The target is the (2Fe-2S)-binding protein from Rhodococcus.

Target sequence: MTKVTYHLPDGTSARIDVEPGETLMNAALRNNLPGIVAECGGSCACATCHVHLPKKYSYCFTPPTDEETDLIAYLDAADDESRLSCQLVVDDSDNEIHIRVADSR

Starting binder sequence: NHMERLKEIKKNIRLIALFIKAIISTIENAIRKLKEAISAYESGESKESEEELIAELREIIENAISDILLHIKLIRKASKRIIELL

Predicted structure:
């Protein structure tokens, strides 16, 4: 079970226990986090699930696909820590992760 | 060369398709949320006032519009890139 702290653009934060095999986007939606982006189709990335993943946590997830990278390149707030939370799937290890939800608006 | 240009065009067409799918999902989700909020109010499951219901409906619509506009902006960027490569 991975514990994820979502740092929101308004300065608040929320800590969620994320189930193995669950995306960080779906976990946020399941917990009704305020200001969290609309669902994408699950099989493709959408711009509203943009987050910043500190590099020290990169080992917890598979690297981005070319499709994810291409989409991120169009986002105004993108940086070298940018990921799409719909692509960030947790495994069954006991990790603790902090992410920052991008201000896509 | 022509093959590299075609690859870049194909990439941007694929991105446009993804942005359109995101817009469709946003609309479907907003309609669902509107229906659920109205149903909960009409059934008495929600104890919110009419004024609070109206505020909730407004927020759902405004968030959906904001998300749609974001993806339209991205479609315009990808379309412009395709035109530059023609």
């Amino acid at each position: 079970m991975t514990k994820v702290t979502y740092h929101l653009p308004d300065g608040t934060s929320a800590r969620i226990d994320v189930e193995p095999g669950e995306t960080l986007m779906n976990a946020a939606l399941r917990n009704n986090l305020p200001g969290i982006v609309a669902e994408c189709g699950g099989s493709c990335a959408c711009a509203t699930c943009h987050v910043h993943l500190p590099k020290k946590y990169s080992y917890c997830f598979t690297p981005p696909t070319d499709e994810e990278t291409d989409l991120i390149a169009y986002l105004d707030a993108a940086d070298d820590e940018s990921r799409l939370s719909c692509q960030l799937v947790v495994d069954d290890s006991d990790n603790e992760i902090h992410i920052r939800v991008a201000d896509s608006r | 060369n022509h093959m590299e240009r075609l690859k870049e065009i194909k990439k941007n067409i694929r991105l446009i398709a993804l942005f359109i799918k995101a817009i469709i999902s946003t609309i479907e989700n907003a309609i669902r949320k509107l229906k659920e909020a109205i149903s909960a109010y009409e059934s008495g499951e929600s104890k919110e006032s009419e004024e609070e219901l109206i505020a909730e409906l407004r927020e759902i619509i405004e968030n959906a519009i904001s998300d749609i506009l974001l993806h339209i902006k991205l479609i315009r960027k990808a379309s412009k890139r395709i035109i530059e490569l023609l």

All structures and binding outcomes here are computed predictions, untested by experiment.

Q: Are the binder mutations N12->K and K73->R predicted to improve or spoil binding?

A: To spoil it, so the starting design remains the current lead. K12 rests against target Y74 without asparagine's hydrogen bond, and R73, though still positive, loses the salt bridge to target D76.

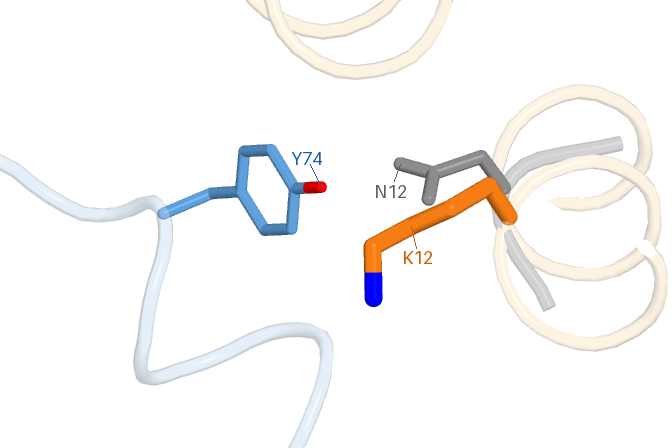
N12->K beside target Y74, with the old side chain gray, the new one orange and the target blue. Throughout, dashed lines are the polar contacts of just the one model drawn; only those that persist from model to model count as bonds in the text.

Q: Could S25->E with A78->E cost the binder some grip?

A: Yes, the predicted grip loosens greatly. Binder S25 grazes target E39 and C40, and binder A78 grazes target Y74. The variant cannot be placed reliably, so repulsion from this acidic surface is only a plausible cause.

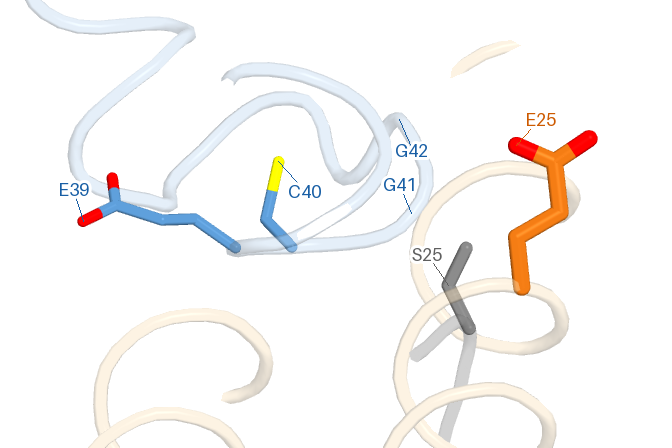
S25->E near target E39, C40 and G41.

Q: The L18->M, D67->N variant and the current lead bind about equally. True or false?

A: True, as modelled. Position 18 stops packing against target E67, and position 67 gives up its packing on target T48 and salt bridge to R105. A new contact between binder N29 and target G41 may compensate. Neither mutation is kept.

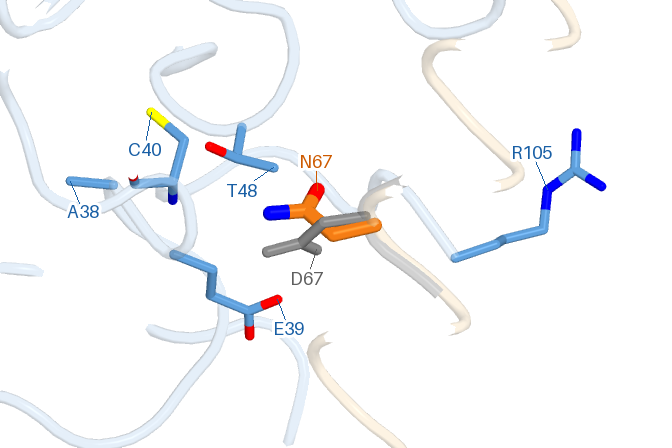
D67->N near target E39, T48 and R105.

Q: Does S25->Y with R81->V tend to improve or spoil binding?

A: Neither, by prediction, and the lead stays. Y25 reaches further than serine, lying along target E39, C40 and G41 and hydrogen-bonding to E39, while position 81 still only brushes target Y74. Added contact need not add affinity.

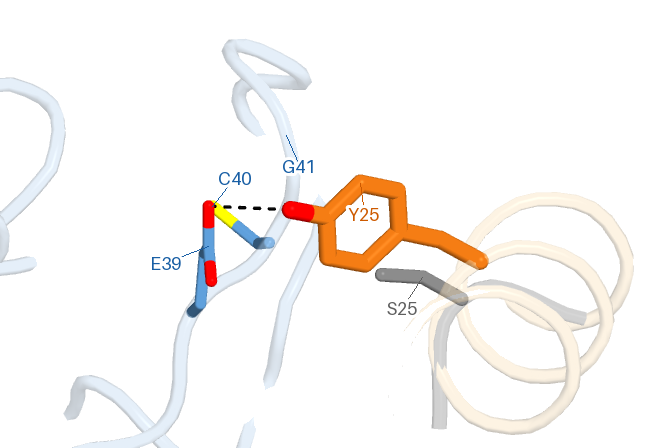
S25->Y beside target E39, C40 and G41.

Q: Could L18->R with A78->I weaken the binder's hold?

A: No, the predicted hold is about the same, and neither is kept. R18 trades packing on target E67 for a hydrogen bond to the target's C44 backbone, and I78 settles against target Y74. Lost salt bridges to target E67 and R105 may offset these gains.

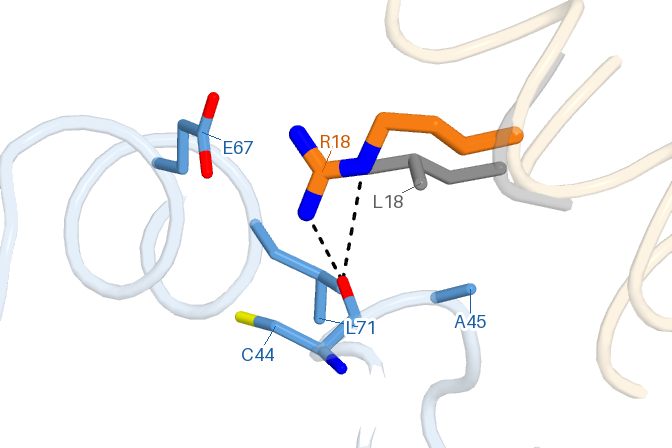
L18->R among target C44, A45, E67 and L71.

Q: The S66->A, L70->G variant matches the current lead. True or false?

A: False; it is predicted to bind worse, with no dependable placement. The mutations remove the hydroxyl that bonds to target R105 and the side chain covering target A47. Glycine may also destabilize the binder's second helix.

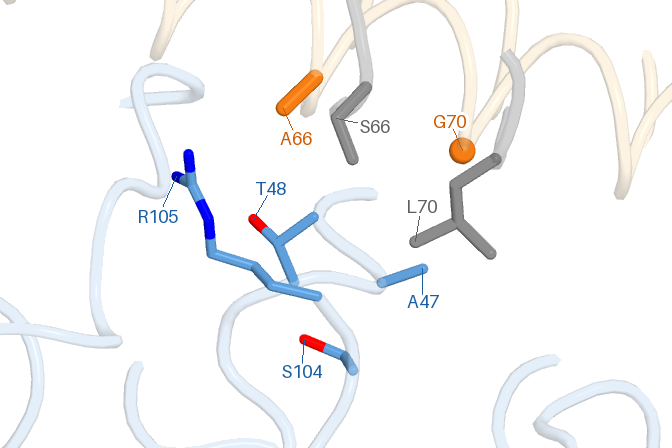
L70->G and S66->A near target A47, T48 and R105.

Q: Is L15->Q with F19->M expected to help or harm binding?

A: To harm it. In the lead's first helix, L15 lies against target D70, L71 and Y74, and binder F19 also meets L71. The variant's placement is uncertain, but polar glutamine probably suits this largely nonpolar contact poorly.

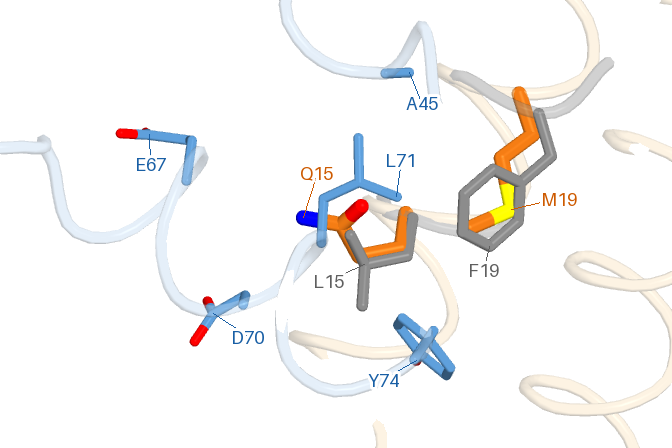
L15->Q and F19->M near target D70, L71 and Y74.

Q: Could L74->Y with A78->V loosen the grip?

A: No, the predicted grip tightens greatly, and this variant becomes the current lead. Binder Y74 keeps leucine's contacts with target Y74 and L75, extends to A47 and D76, and hydrogen-bonds to the D76 backbone. Binder V78 packs against target Y74, which alanine hardly reaches. Both second-helix mutations plausibly fill space better, though their shares cannot be separated.

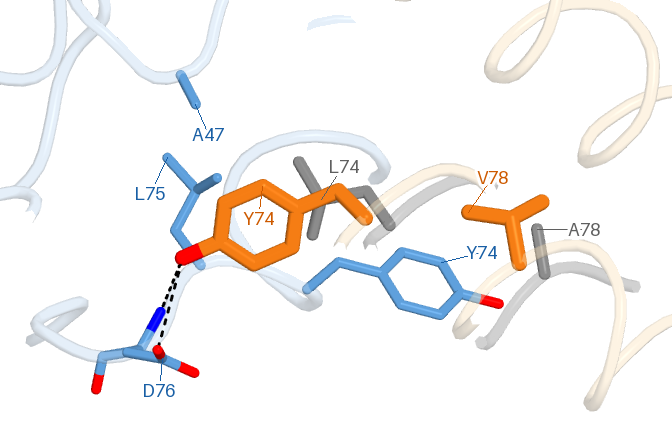
L74->Y and A78->V beside target A47, Y74, L75 and D76.

Q: The K11->H, H71->S variant binds about as well as the current lead. True or false?

A: False; its predicted binding is far worse. H11 lacks lysine's salt bridge to target D70. S71, presumably too short, loses histidine's packing on target C46, A47 and T48 and its hydrogen bond to the A47 backbone.

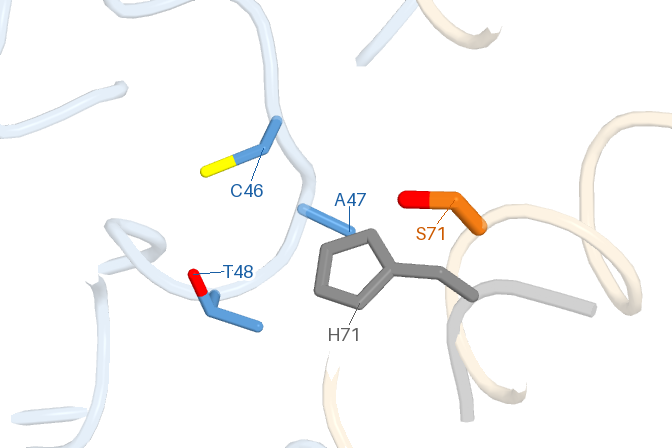
H71->S near target C46, A47 and T48.

Q: Does K11->E with S66->M tend to improve or spoil binding?

A: It spoils predicted binding. E11 puts a negative charge beside target D70, likely turning attraction into repulsion. M66 touches target R105 but lacks serine's hydrogen bond.

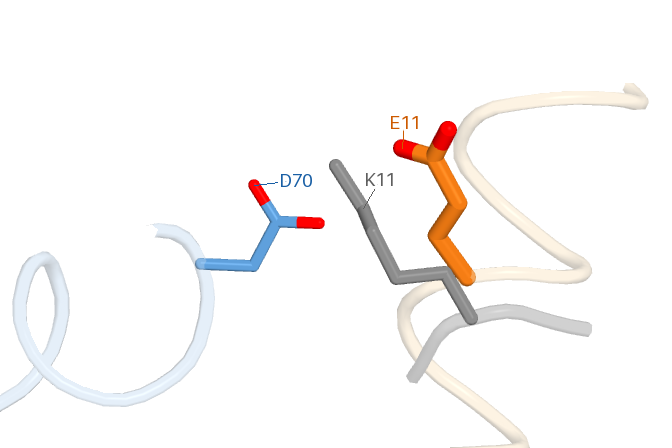
K11->E beside target D70.

Q: Could D67->E with K73->Q cost the binder some grip?

A: Yes, the modelled grip loosens sharply. Binder E67 loses the salt bridge to target R105, instead meeting target E39 and hydrogen-bonding to T48. Q73 loses the bridge to target D76, and binder Y74 stops packing there. Since earlier variants lose the R105 bridge without a net penalty, the losses at D76 or the acid beside E39 may matter more.

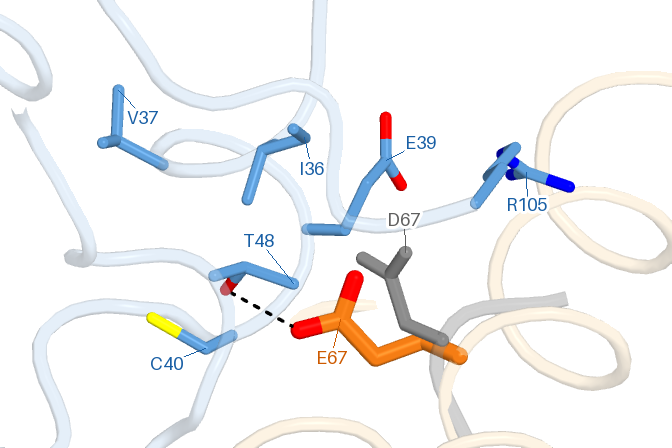
D67->E among target E39, T48 and R105.

Q: The L15->V, K73->Y variant and the current lead bind about equally. True or false?

A: False; the variant is predicted to bind better and becomes the current lead. The smaller V15 keeps target D70 and Y74 but releases L71, which binder L18 picks up. Y73 replaces the salt bridge to target D76 with a hydrogen bond and packing, and binder R14 gains a bridge to target D70. Either mutation could drive the gain.

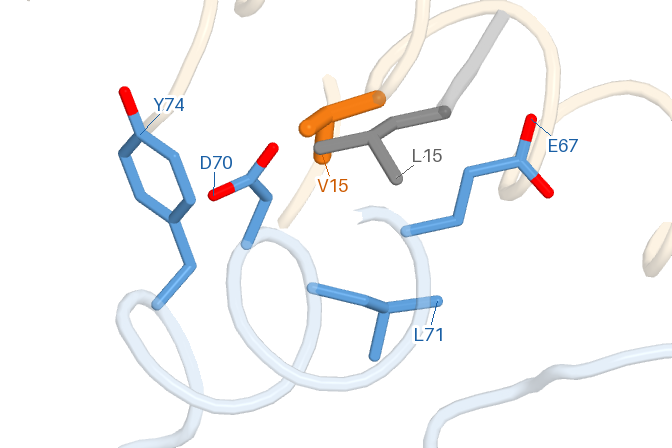
L15->V near target E67, D70, L71 and Y74.

Q: Is S25->A with N29->S expected to help or harm binding?

A: Seemingly neither, so the lead stands. A25 sits against target C40 as serine does, suggesting the hydroxyl is dispensable. S29 loses asparagine's hydrogen bond to the backbone of target E39 at no evident cost.

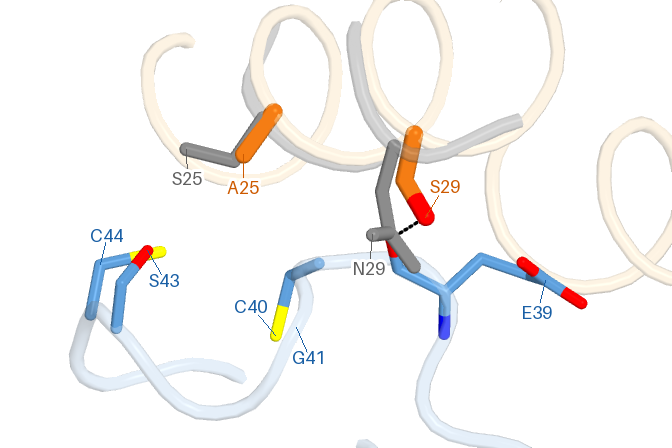
S25->A and N29->S near target E39, C40 and G41.

Q: Could N29->S with N63->M weaken the hold?

A: No, the computed hold stays much as before, and neither is kept. S29 again lets go of the target's E39 backbone, and position 63 shifts from target E39 to V37. New bonds to E39 from binder S25 and R32 may compensate.

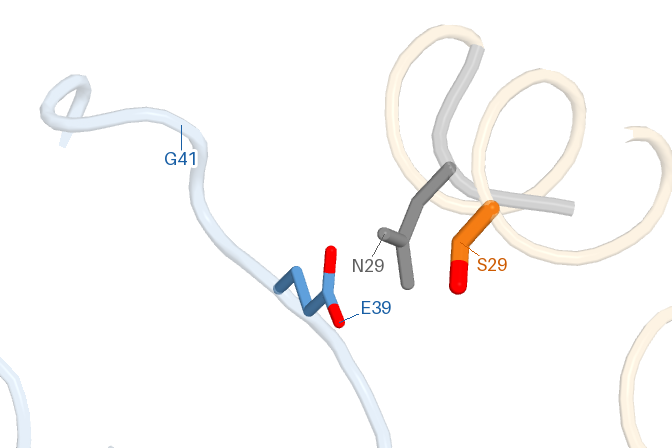
N29->S near target E39 and G41.

Q: The K10->I, S25->A variant matches the current lead. True or false?

A: True, their predicted binding is about equal, and the lead stays. Position 10 has no lasting target contact in either form, and A25 preserves the packing against target C40.

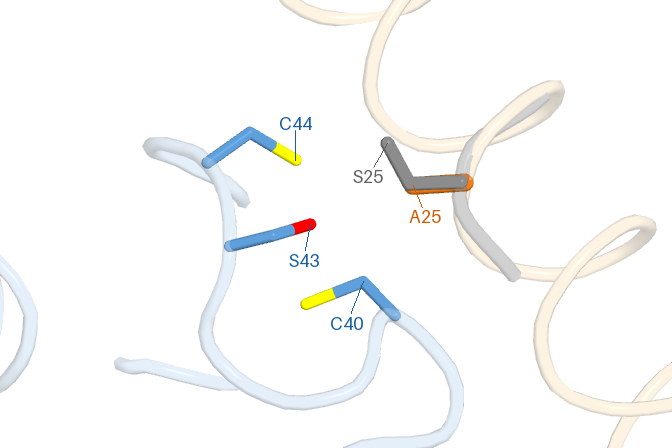
S25->A near target C40, S43 and C44.

Q: Does N29->S with I31->P tend to improve or spoil binding?

A: Neither, by prediction, and the pair is dropped. S29 loses its bond to target E39 while binder R32 gains a salt bridge there. Position 31 stays off the interface, and the contacts do not explain why proline, usually a helix breaker, is tolerated.

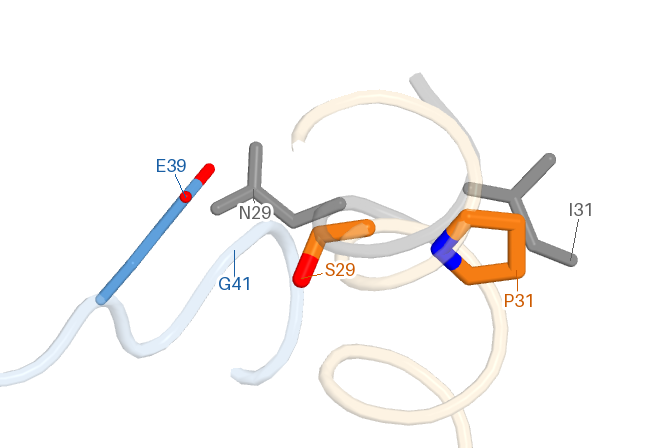
N29->S and I31->P, shown with target E39 and G41.

Q: Could S25->Y with Y73->R loosen the grip?

A: Yes, the predicted grip loosens. Y25 retains the contact with target C40, but R73 loses tyrosine's hydrogen bond and packing at target D76. That loss is the likelier cause, since S25->Y appears earlier without a net penalty.

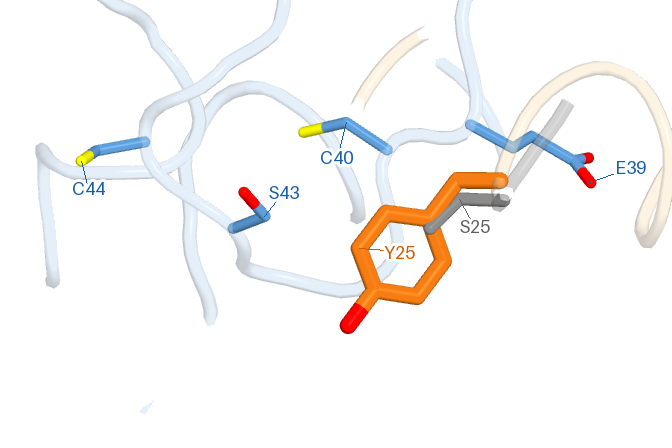
S25->Y near target E39, C40, S43 and C44.

The best design overall carries L15->V, K73->Y, L74->Y and A78->V. It is predicted to bind far better than the start, through a confidently modelled interface.

Final binder sequence: NHMERLKEIKKNIRVIALFIKAIISTIENAIRKLKEAISAYESGESKESEEELIAELREIIENAISDILLHIYYIRKVSKRIIELL

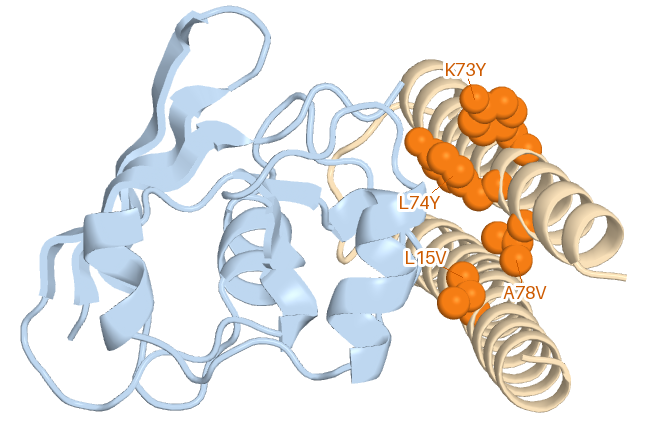
The final complex, with the target pale blue, the binder pale orange and the mutated side chains as orange spheres.

The predictions favor a binder that packs closely around target L71, Y74, L75 and D76, although paired mutations leave individual roles inferred. That means nonpolar side chains at binder positions 15, 19 and 78, tyrosine at 74, and a residue at 73 that engages target D76, as tyrosine and lysine do. They also favor keeping binder K11 and R14 positive opposite target D70 and E67, and binder L70 and H71 against target A47. Binder positions 25 and 29, beside target E39 and C40, are more forgiving.

The changes to avoid are those seen in variants with weaker predicted binding: glutamate at binder positions 11, 25, 67 or 78, glutamine at 15, arginine or glutamine at 73, and very small residues at 70 or 71.